Edits to a minibinder against 7,8-dihydroneopterin aldolase

The binder covered a surface of 7,8-dihydroneopterin aldolase from Cyanophyceae made up of a short helix bearing acidic and nonpolar side chains, a proline-rich loop, and aromatic residues on neighboring strands. All structures and binding changes described here were computed predictions, not experimental observations.

Target sequence: MTSTTPDLDAIEISGIRCYGYTGYFPEEQVLGQWFEVDLTIWMDLSVTGSDDQLENTLNYADVVERVTNLLETSRFKTIEKLNAVVIEAVLAFDPVQKVHSRLVKVSPPIPRFEGSIAIAMTRTKGGPA

Starting binder sequence (65 residues): MLSPEERKERIAKLLRSKLELIKEESPPEEIEAEKEKIRAAYRKYYSKYISEEDLEEILDEFDED

In silico complex, binder last:
């Protein structure tokens, strides 16, 4: 009866803070603003735990670099689109199986609003053959 | 739809974020050159929305705090 339900292990990367230019208004794309990304990345970590080899795990430094580059260079109109692109880029790393990304517009340029706006999205890697 | 004052506030918030970036990432000797890039962008993109006096006030705030 007992099948191995994947209790997938996770890598959590918090506090990716980048200055980016995604935004609906032209001045947002000219002046930019601060964004933050927190990632939860689900994958099987059992191989790395067994043999202590770096090449058998996700290189989280490469993930941070890829996400940082996306945040800094993208000029989408919506943070939903930016976050979707972030998720797709992280899902492209082997052996990533599922990603949660919380993308924050830290100080959005909304009059009389001193808070932040976040988009949280989760996607499991589809298994097309 | 934003009023002129609301649009001014939007641009001021973006300018303050840009100045925070400059403070964090620029050597002290480059800060005035970065401010001049902001003035050039002001003349091109958002002079309709804030006055030059308002721009300079925001830039001076950066130097104080």
């Amino acid at each position: 009866m007992t099948s191995t339900t994947p209790d997938l292990d996770a890598i959590e990367i918090s506090g990716i803070r980048c200055y980016g230019y995604t935004g609906y208004f032209p001045e947002e794309q000219v002046l930019g603003q601060w964004f933050e990304v927190d990632l939860t990345i689900w994958m099987d970590l059992s191989v790395t735990g067994s043999d202590d080899q770096l090449e058998n795990t996700l290189n989280y430094a490469d993930v941070v670099e890829r996400v940082t580059n996306l945040l800094e260079t993208s000029r989408f109109k919506t943070i939903e689109k930016l976050n979707a692109v972030v998720i797709e880029a992280v899902l492209a790393f082997d052996p990533v199986q599922k990603v949660h990304s919380r993308l924050v517009k830290v100080s959005p340029p909304i009059p009389r609003f001193e808070g932040s706006i976040a988009i949280a999205m989760t996607r499991t890697k589809g298994g097309p053959a | 739809m934003l009023s002129p004052e609301e649009r001014k506030e939007r641009i001021a918030k973006l300018l303050r974020s840009k100045l925070e970036l400059i403070k964090e990432e620029s050597p002290p000797e480059e800060i005035e050159a970065e401010k001049e890039k902001i003035r050039a962008a002001y003349r091109k993109y958002y002079s309709k929305y804030i006055s030059e006096e308002d721009l300079e006030e925001i830039l001076d705030e950066f130097d104080e705090d």

The binder's first helix ran from the target's loop at Pro109 and Pro111, past Glu27 and Leu31, to Tyr19 and Trp34. Its second helix met target Val30 and Leu31. Each variant was compared with the parent sequence, meaning the best design up to that point.

Lys13His left predicted binding essentially unchanged. In the binder's first helix, Lys13 had formed a salt bridge with target Glu114 and hydrogen bonds to the backbone of Ile110 and Phe113. Histidine gave these up but stayed against Pro109 and hydrogen-bonded to Ser107, which may have compensated. The edit was not kept.

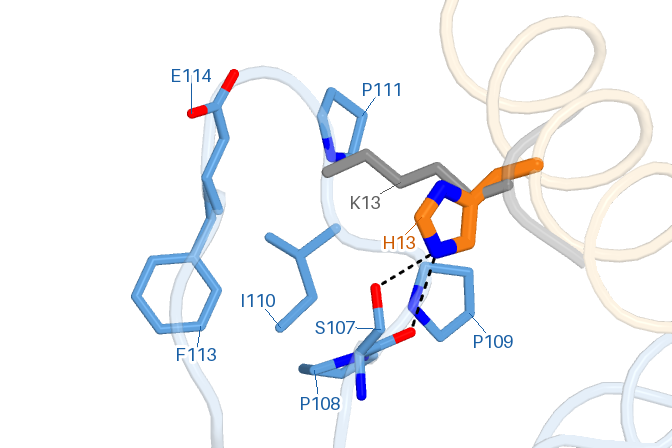
Lys13His near target Ser107, Pro109 and Glu114, with the old side chain in gray, the new one in orange and target residues in blue. Dashes in these pictures mark polar contacts in a single prediction; some don't hold up in repeat predictions, and the text doesn't count them.

Ile11Ser+Leu21Pro gave a far poorer predicted binder, which could not be placed reliably on the target. Binder Ile11 had rested against target Glu27, and binder Leu21 against Tyr19 and Trp34. Serine offers little nonpolar surface and proline disrupts helical hydrogen bonding, so either edit could have been responsible.

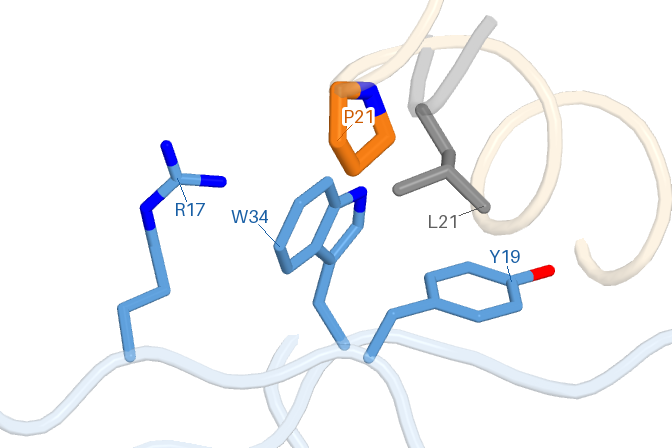
Leu21Pro near target Tyr19 and Trp34, with the variant superimposed on the earlier design's pose.

With Leu14Phe, the design was a much poorer predicted binder and had no dependable bound arrangement. Binder Leu14 had occupied the middle of the interface, among target Glu27, Glu28, Leu31, Gln33 and Pro109. A rigid aromatic ring probably fitted this enclosed space less well than leucine.

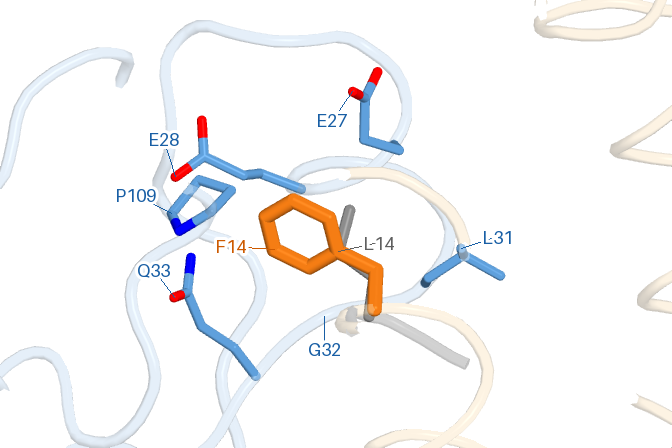
Leu14Phe among target Glu27, Glu28, Leu31, Gln33 and Pro109.

Leu15Glu also produced a far poorer predicted binder whose position on the target was uncertain. Binder Leu15 had made a hydrophobic contact with target Leu31. A carboxylate is costly to shield from water, and presumably could not replace that pairing of leucines.

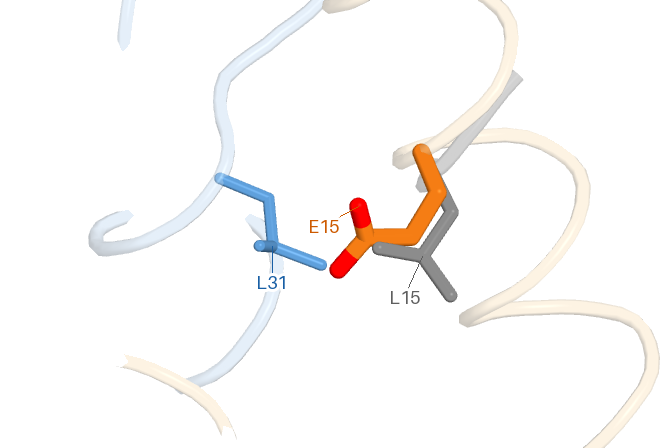
Leu15Glu beside target Leu31.

Tyr45Phe was about as good a predicted binder as the parent sequence. Both rings lay against target Val30 from the binder's second helix, suggesting that the hydroxyl contributed little. Tyrosine was retained.

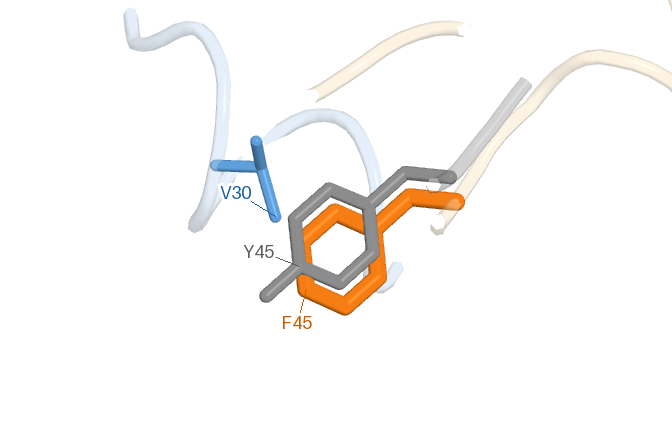
Tyr45Phe beside target Val30.

Glu6Ile+Arg10Lys made no appreciable difference to predicted binding. Binder Glu6 had lain against target Pro111 and paired with Arg112, whereas isoleucine only grazed Pro111. At binder position 10, lysine preserved the contacts with target Phe25 and Pro109, reached Pro111 and hydrogen-bonded to the Pro109 backbone. It lost the salt bridge to Glu27, but binder Arg7 formed one instead. Gains and losses may have balanced, and neither edit was kept.

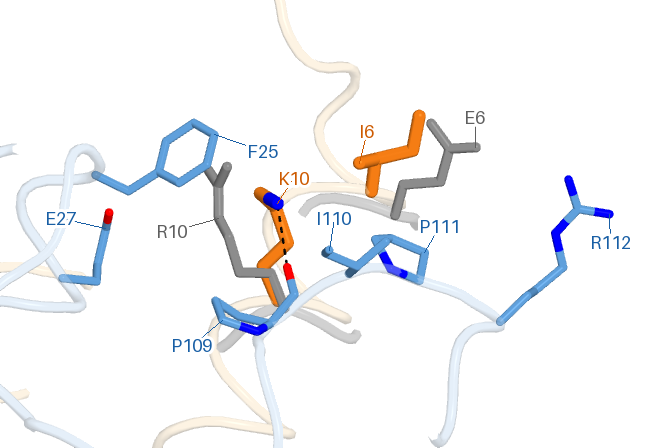
Glu6Ile+Arg10Lys near target Phe25, Glu27, Pro109, Pro111 and Arg112.

Leu21Tyr+Tyr46Met yielded a far better predicted binder. Like the leucine before it, the binder's new Tyr21 met target Tyr19 and Trp34, and its broader ring plausibly suited these aromatic neighbors. In the second helix, flexible Met46 kept the contact with target Leu31 and also reached Glu27. Binder Leu14 lost touch with target Gln33. The gain could not be assigned to either edit alone, and both passed into the new parent sequence.

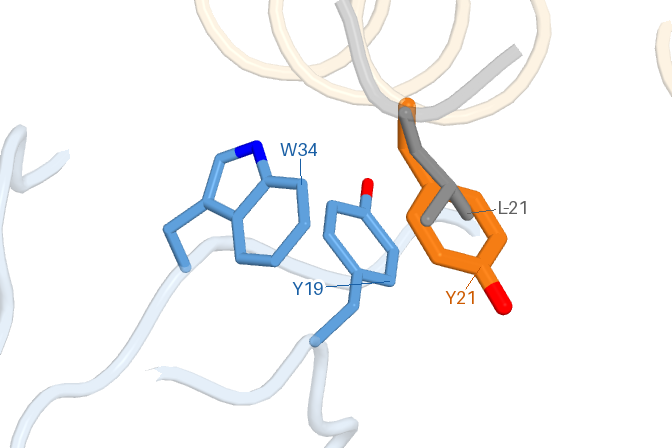
Leu21Tyr beside target Tyr19 and Trp34.

Lys13Tyr made the design a much poorer predicted binder. Tyrosine leaned on target Ser107 and Pro109, but lost the lysine's salt bridge to Glu114 and its hydrogen bonds to the loop backbone. Histidine had been tolerated without those bonds in the earlier parent sequence, so the problem may have been a larger ring that supplied no replacement hydrogen bond.

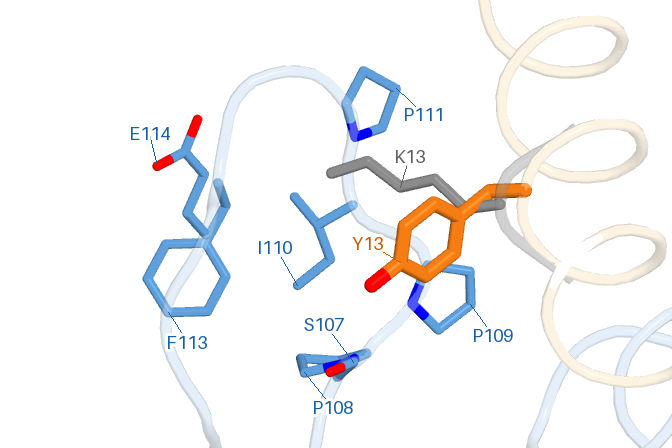
Lys13Tyr near target Ser107, Pro109, Phe113 and Glu114.

A far poorer predicted binder resulted from Glu9Leu+Leu15Trp. At binder position 9, leucine still touched target Pro111 but could not reproduce the glutamate's hydrogen bond to the Arg112 backbone. Trp15 made no lasting target contact, leaving behind Leu31, and binder Lys18 lost its backbone hydrogen bond with target Tyr19 while gaining a bond to the Leu31 backbone. Together with Leu15Glu, this suggested a need for a moderately sized nonpolar residue at position 15, although the edits were not separated.

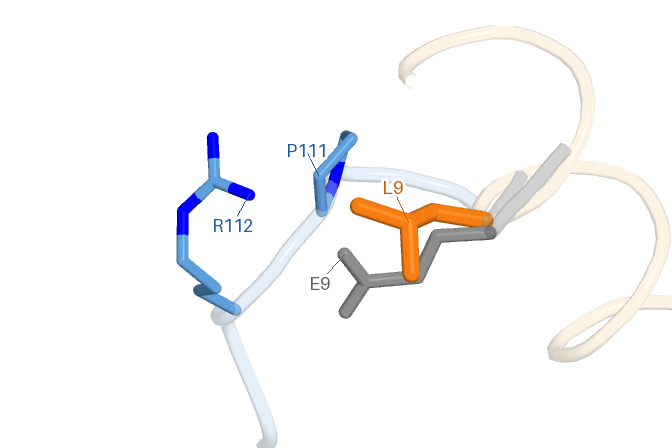
Glu9Leu beside target Pro111 and Arg112.

Lys18Asn was a much poorer predicted binder than the parent sequence. Binder Lys18 had stretched along target Tyr19 and Leu31 and hydrogen-bonded to the target's Tyr21. Asparagine kept the backbone hydrogen bond with Tyr19 and added bonds to Tyr19 and the Leu31 backbone, but lost the packing and the link to Tyr21. Short-range polar contacts apparently did not substitute for lysine's long aliphatic stem and distant amino group.

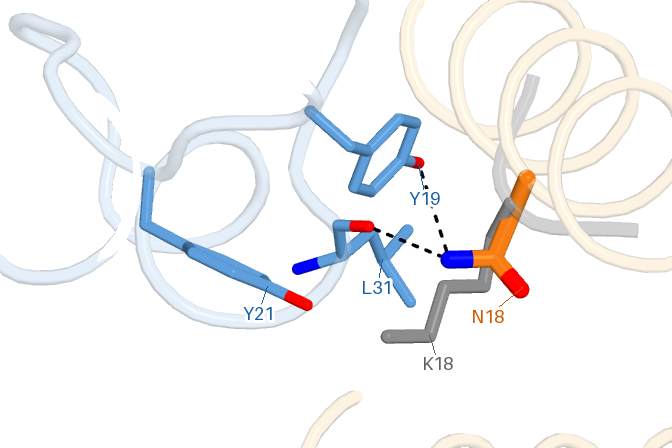
Lys18Asn near target Tyr19, Tyr21 and Leu31.

Leu14Tyr gave a poorer predicted binder. Tyrosine maintained the leucine's contacts with target Glu27, Glu28, Leu31 and Pro109 and added a hydrogen bond to Glu28, so the contacts alone did not explain the decline. As with phenylalanine, ring shape may have been unfavorable, with the hydroxyl perhaps softening the penalty, though the parent sequences differed.

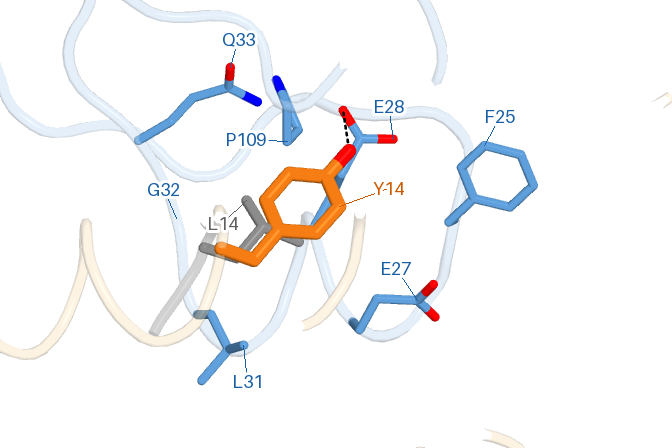
Leu14Tyr among target Glu27, Glu28, Leu31 and Pro109.

Arg10His produced a better predicted binder. Binder Arg10 had contacted target Phe25 and Pro109 and formed a salt bridge with Glu27. Histidine instead sat against Glu28 and Pro109 and hydrogen-bonded to the Ser107 backbone. Binder Leu2 gained target Phe25 and Pro109, and binder Leu14 regained Gln33, while binder Glu9 and Lys13 lost some loop contacts. A less extended side chain may have let the helix settle more favorably. The edit was carried into the parent sequence.

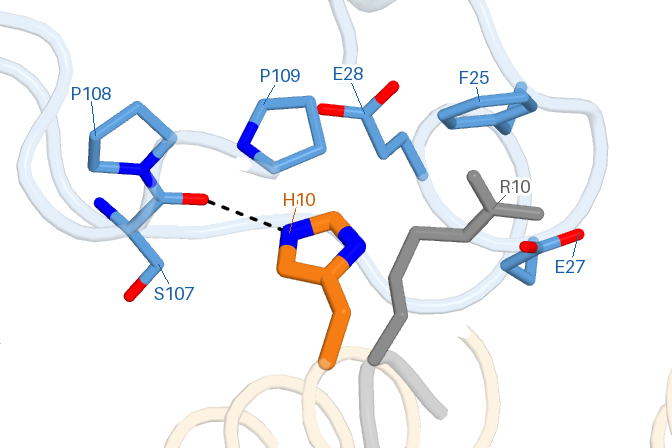
Arg10His near target Phe25, Glu27, Glu28, Ser107 and Pro109.

The Lys18Ala+Asp54Glu variant was a poorer predicted binder. Ala18 touched only target Leu31, abandoning the lysine's interactions with target Tyr19 and Tyr21, and binder His10 lost its bond to target Ser107. Position 54, in the binder's third helix, had no stable target contact with either acid. Shortening Lys18 was therefore the likelier cause.

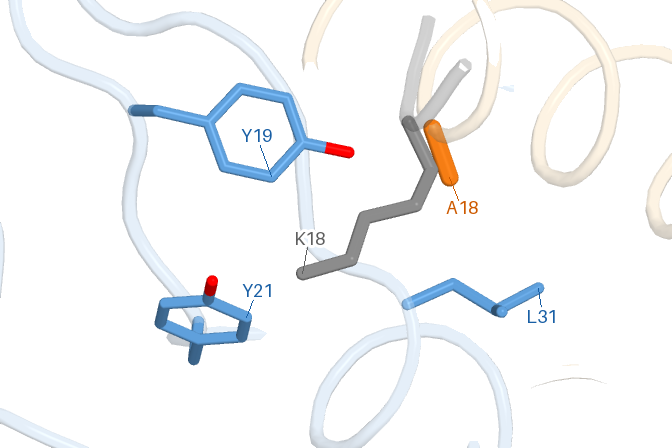
Lys18Ala near target Tyr19, Tyr21 and Leu31.

His10Met was neither a better nor a poorer predicted binder to any clear degree. Methionine lay against target Phe25, Glu27 and Pro109, without histidine's Glu28 contact or its hydrogen bond to Ser107, while binder Glu9 and Lys13 recovered some loop contacts. That bond thus seemed dispensable, and what the two residues shared may have been a largely uncharged side chain fitting against Pro109. Histidine stayed.

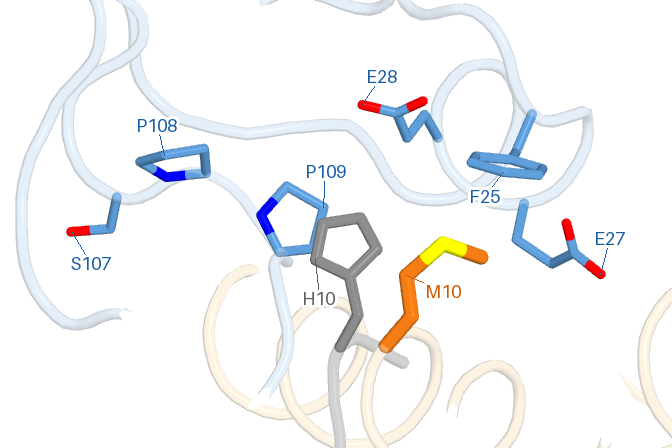
His10Met near target Phe25, Glu27, Glu28, Ser107 and Pro109.

Predicted binding remained about level with Glu25Tyr. Binder Glu25, late in the first helix, had no persistent target contact, whereas tyrosine reached target Trp34. This peripheral contact was perhaps too exposed to contribute much, and the edit was not adopted.

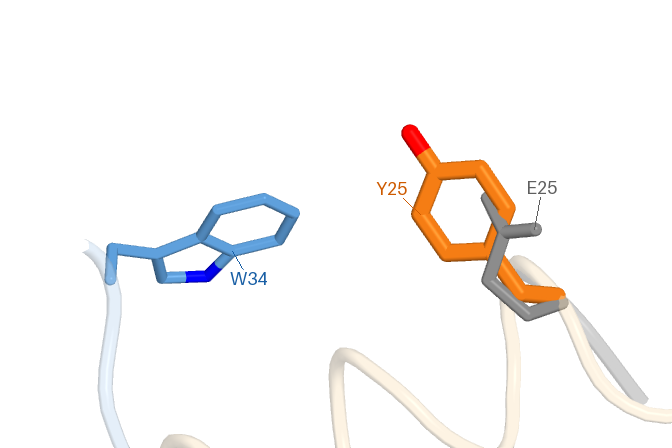
Glu25Tyr beside target Trp34.

Lys18Ala+Lys37Ile resulted in a far poorer predicted binder. Ala18 again retained only target Leu31, losing target Tyr19 and Tyr21. Neither residue at position 37, in the binder's second helix, engaged the target steadily. The contacts did not explain why the decline exceeded that of Lys18Ala+Asp54Glu, though an effect on the binder's own fold was possible.

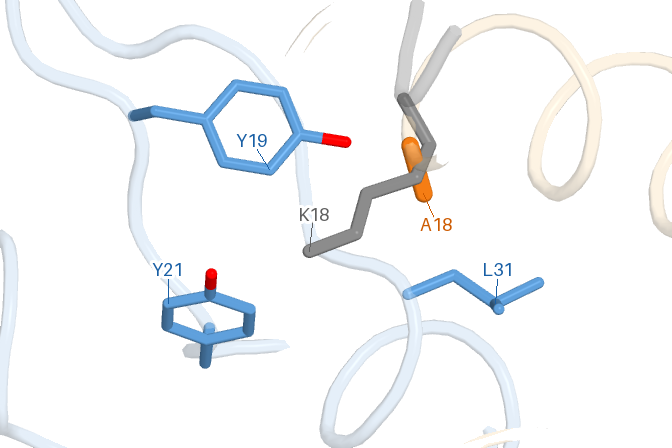
Lys18Ala beside target Tyr19, Tyr21 and Leu31.

The best design overall carried Arg10His+Leu21Tyr+Tyr46Met. It was a far better predicted binder than the starting sequence, and its interface was modelled with confidence.

Final binder sequence: MLSPEERKEHIAKLLRSKLEYIKEESPPEEIEAEKEKIRAAYRKYMSKYISEEDLEEILDEFDED

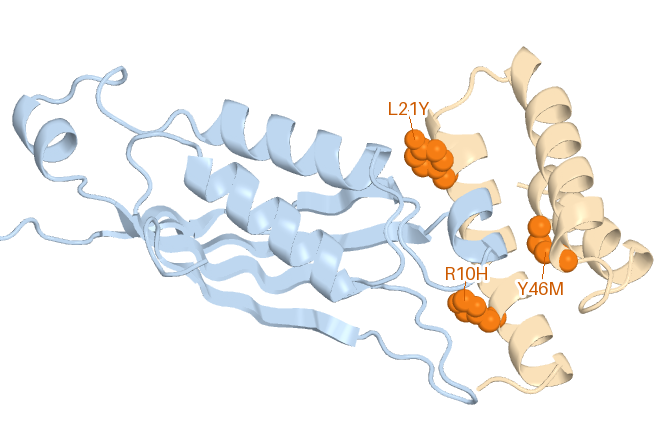
The whole final complex, with the target in pale blue, the binder in pale orange and side chains that differ from the start as orange spheres.

For this target, the predictions favored an aliphatic center, with binder Leu14 among target Glu27, Glu28 and Leu31, and binder Leu15 against Leu31. They also favored the long Lys18, spanning target Tyr19 and Leu31 to bond with the target's Tyr21. Binder Tyr21 against target Tyr19 and Trp34, and binder Met46 against target Glu27 and Leu31, were favored as a pair. Beside the target's proline-rich loop, histidine or methionine suited binder position 10, and a hydrogen-bonding lysine or histidine suited position 13. Either tyrosine or phenylalanine served at position 45, against target Val30.

The predictions argued against aromatic rings at binder position 14, glutamate at 15, tyrosine at 13 and short side chains at 18. Tryptophan at 15 and proline at 21 also appeared unfavorable, though each was tested only alongside another edit. Added hydrogen bonds or peripheral contacts did not by themselves ensure a better predicted binder.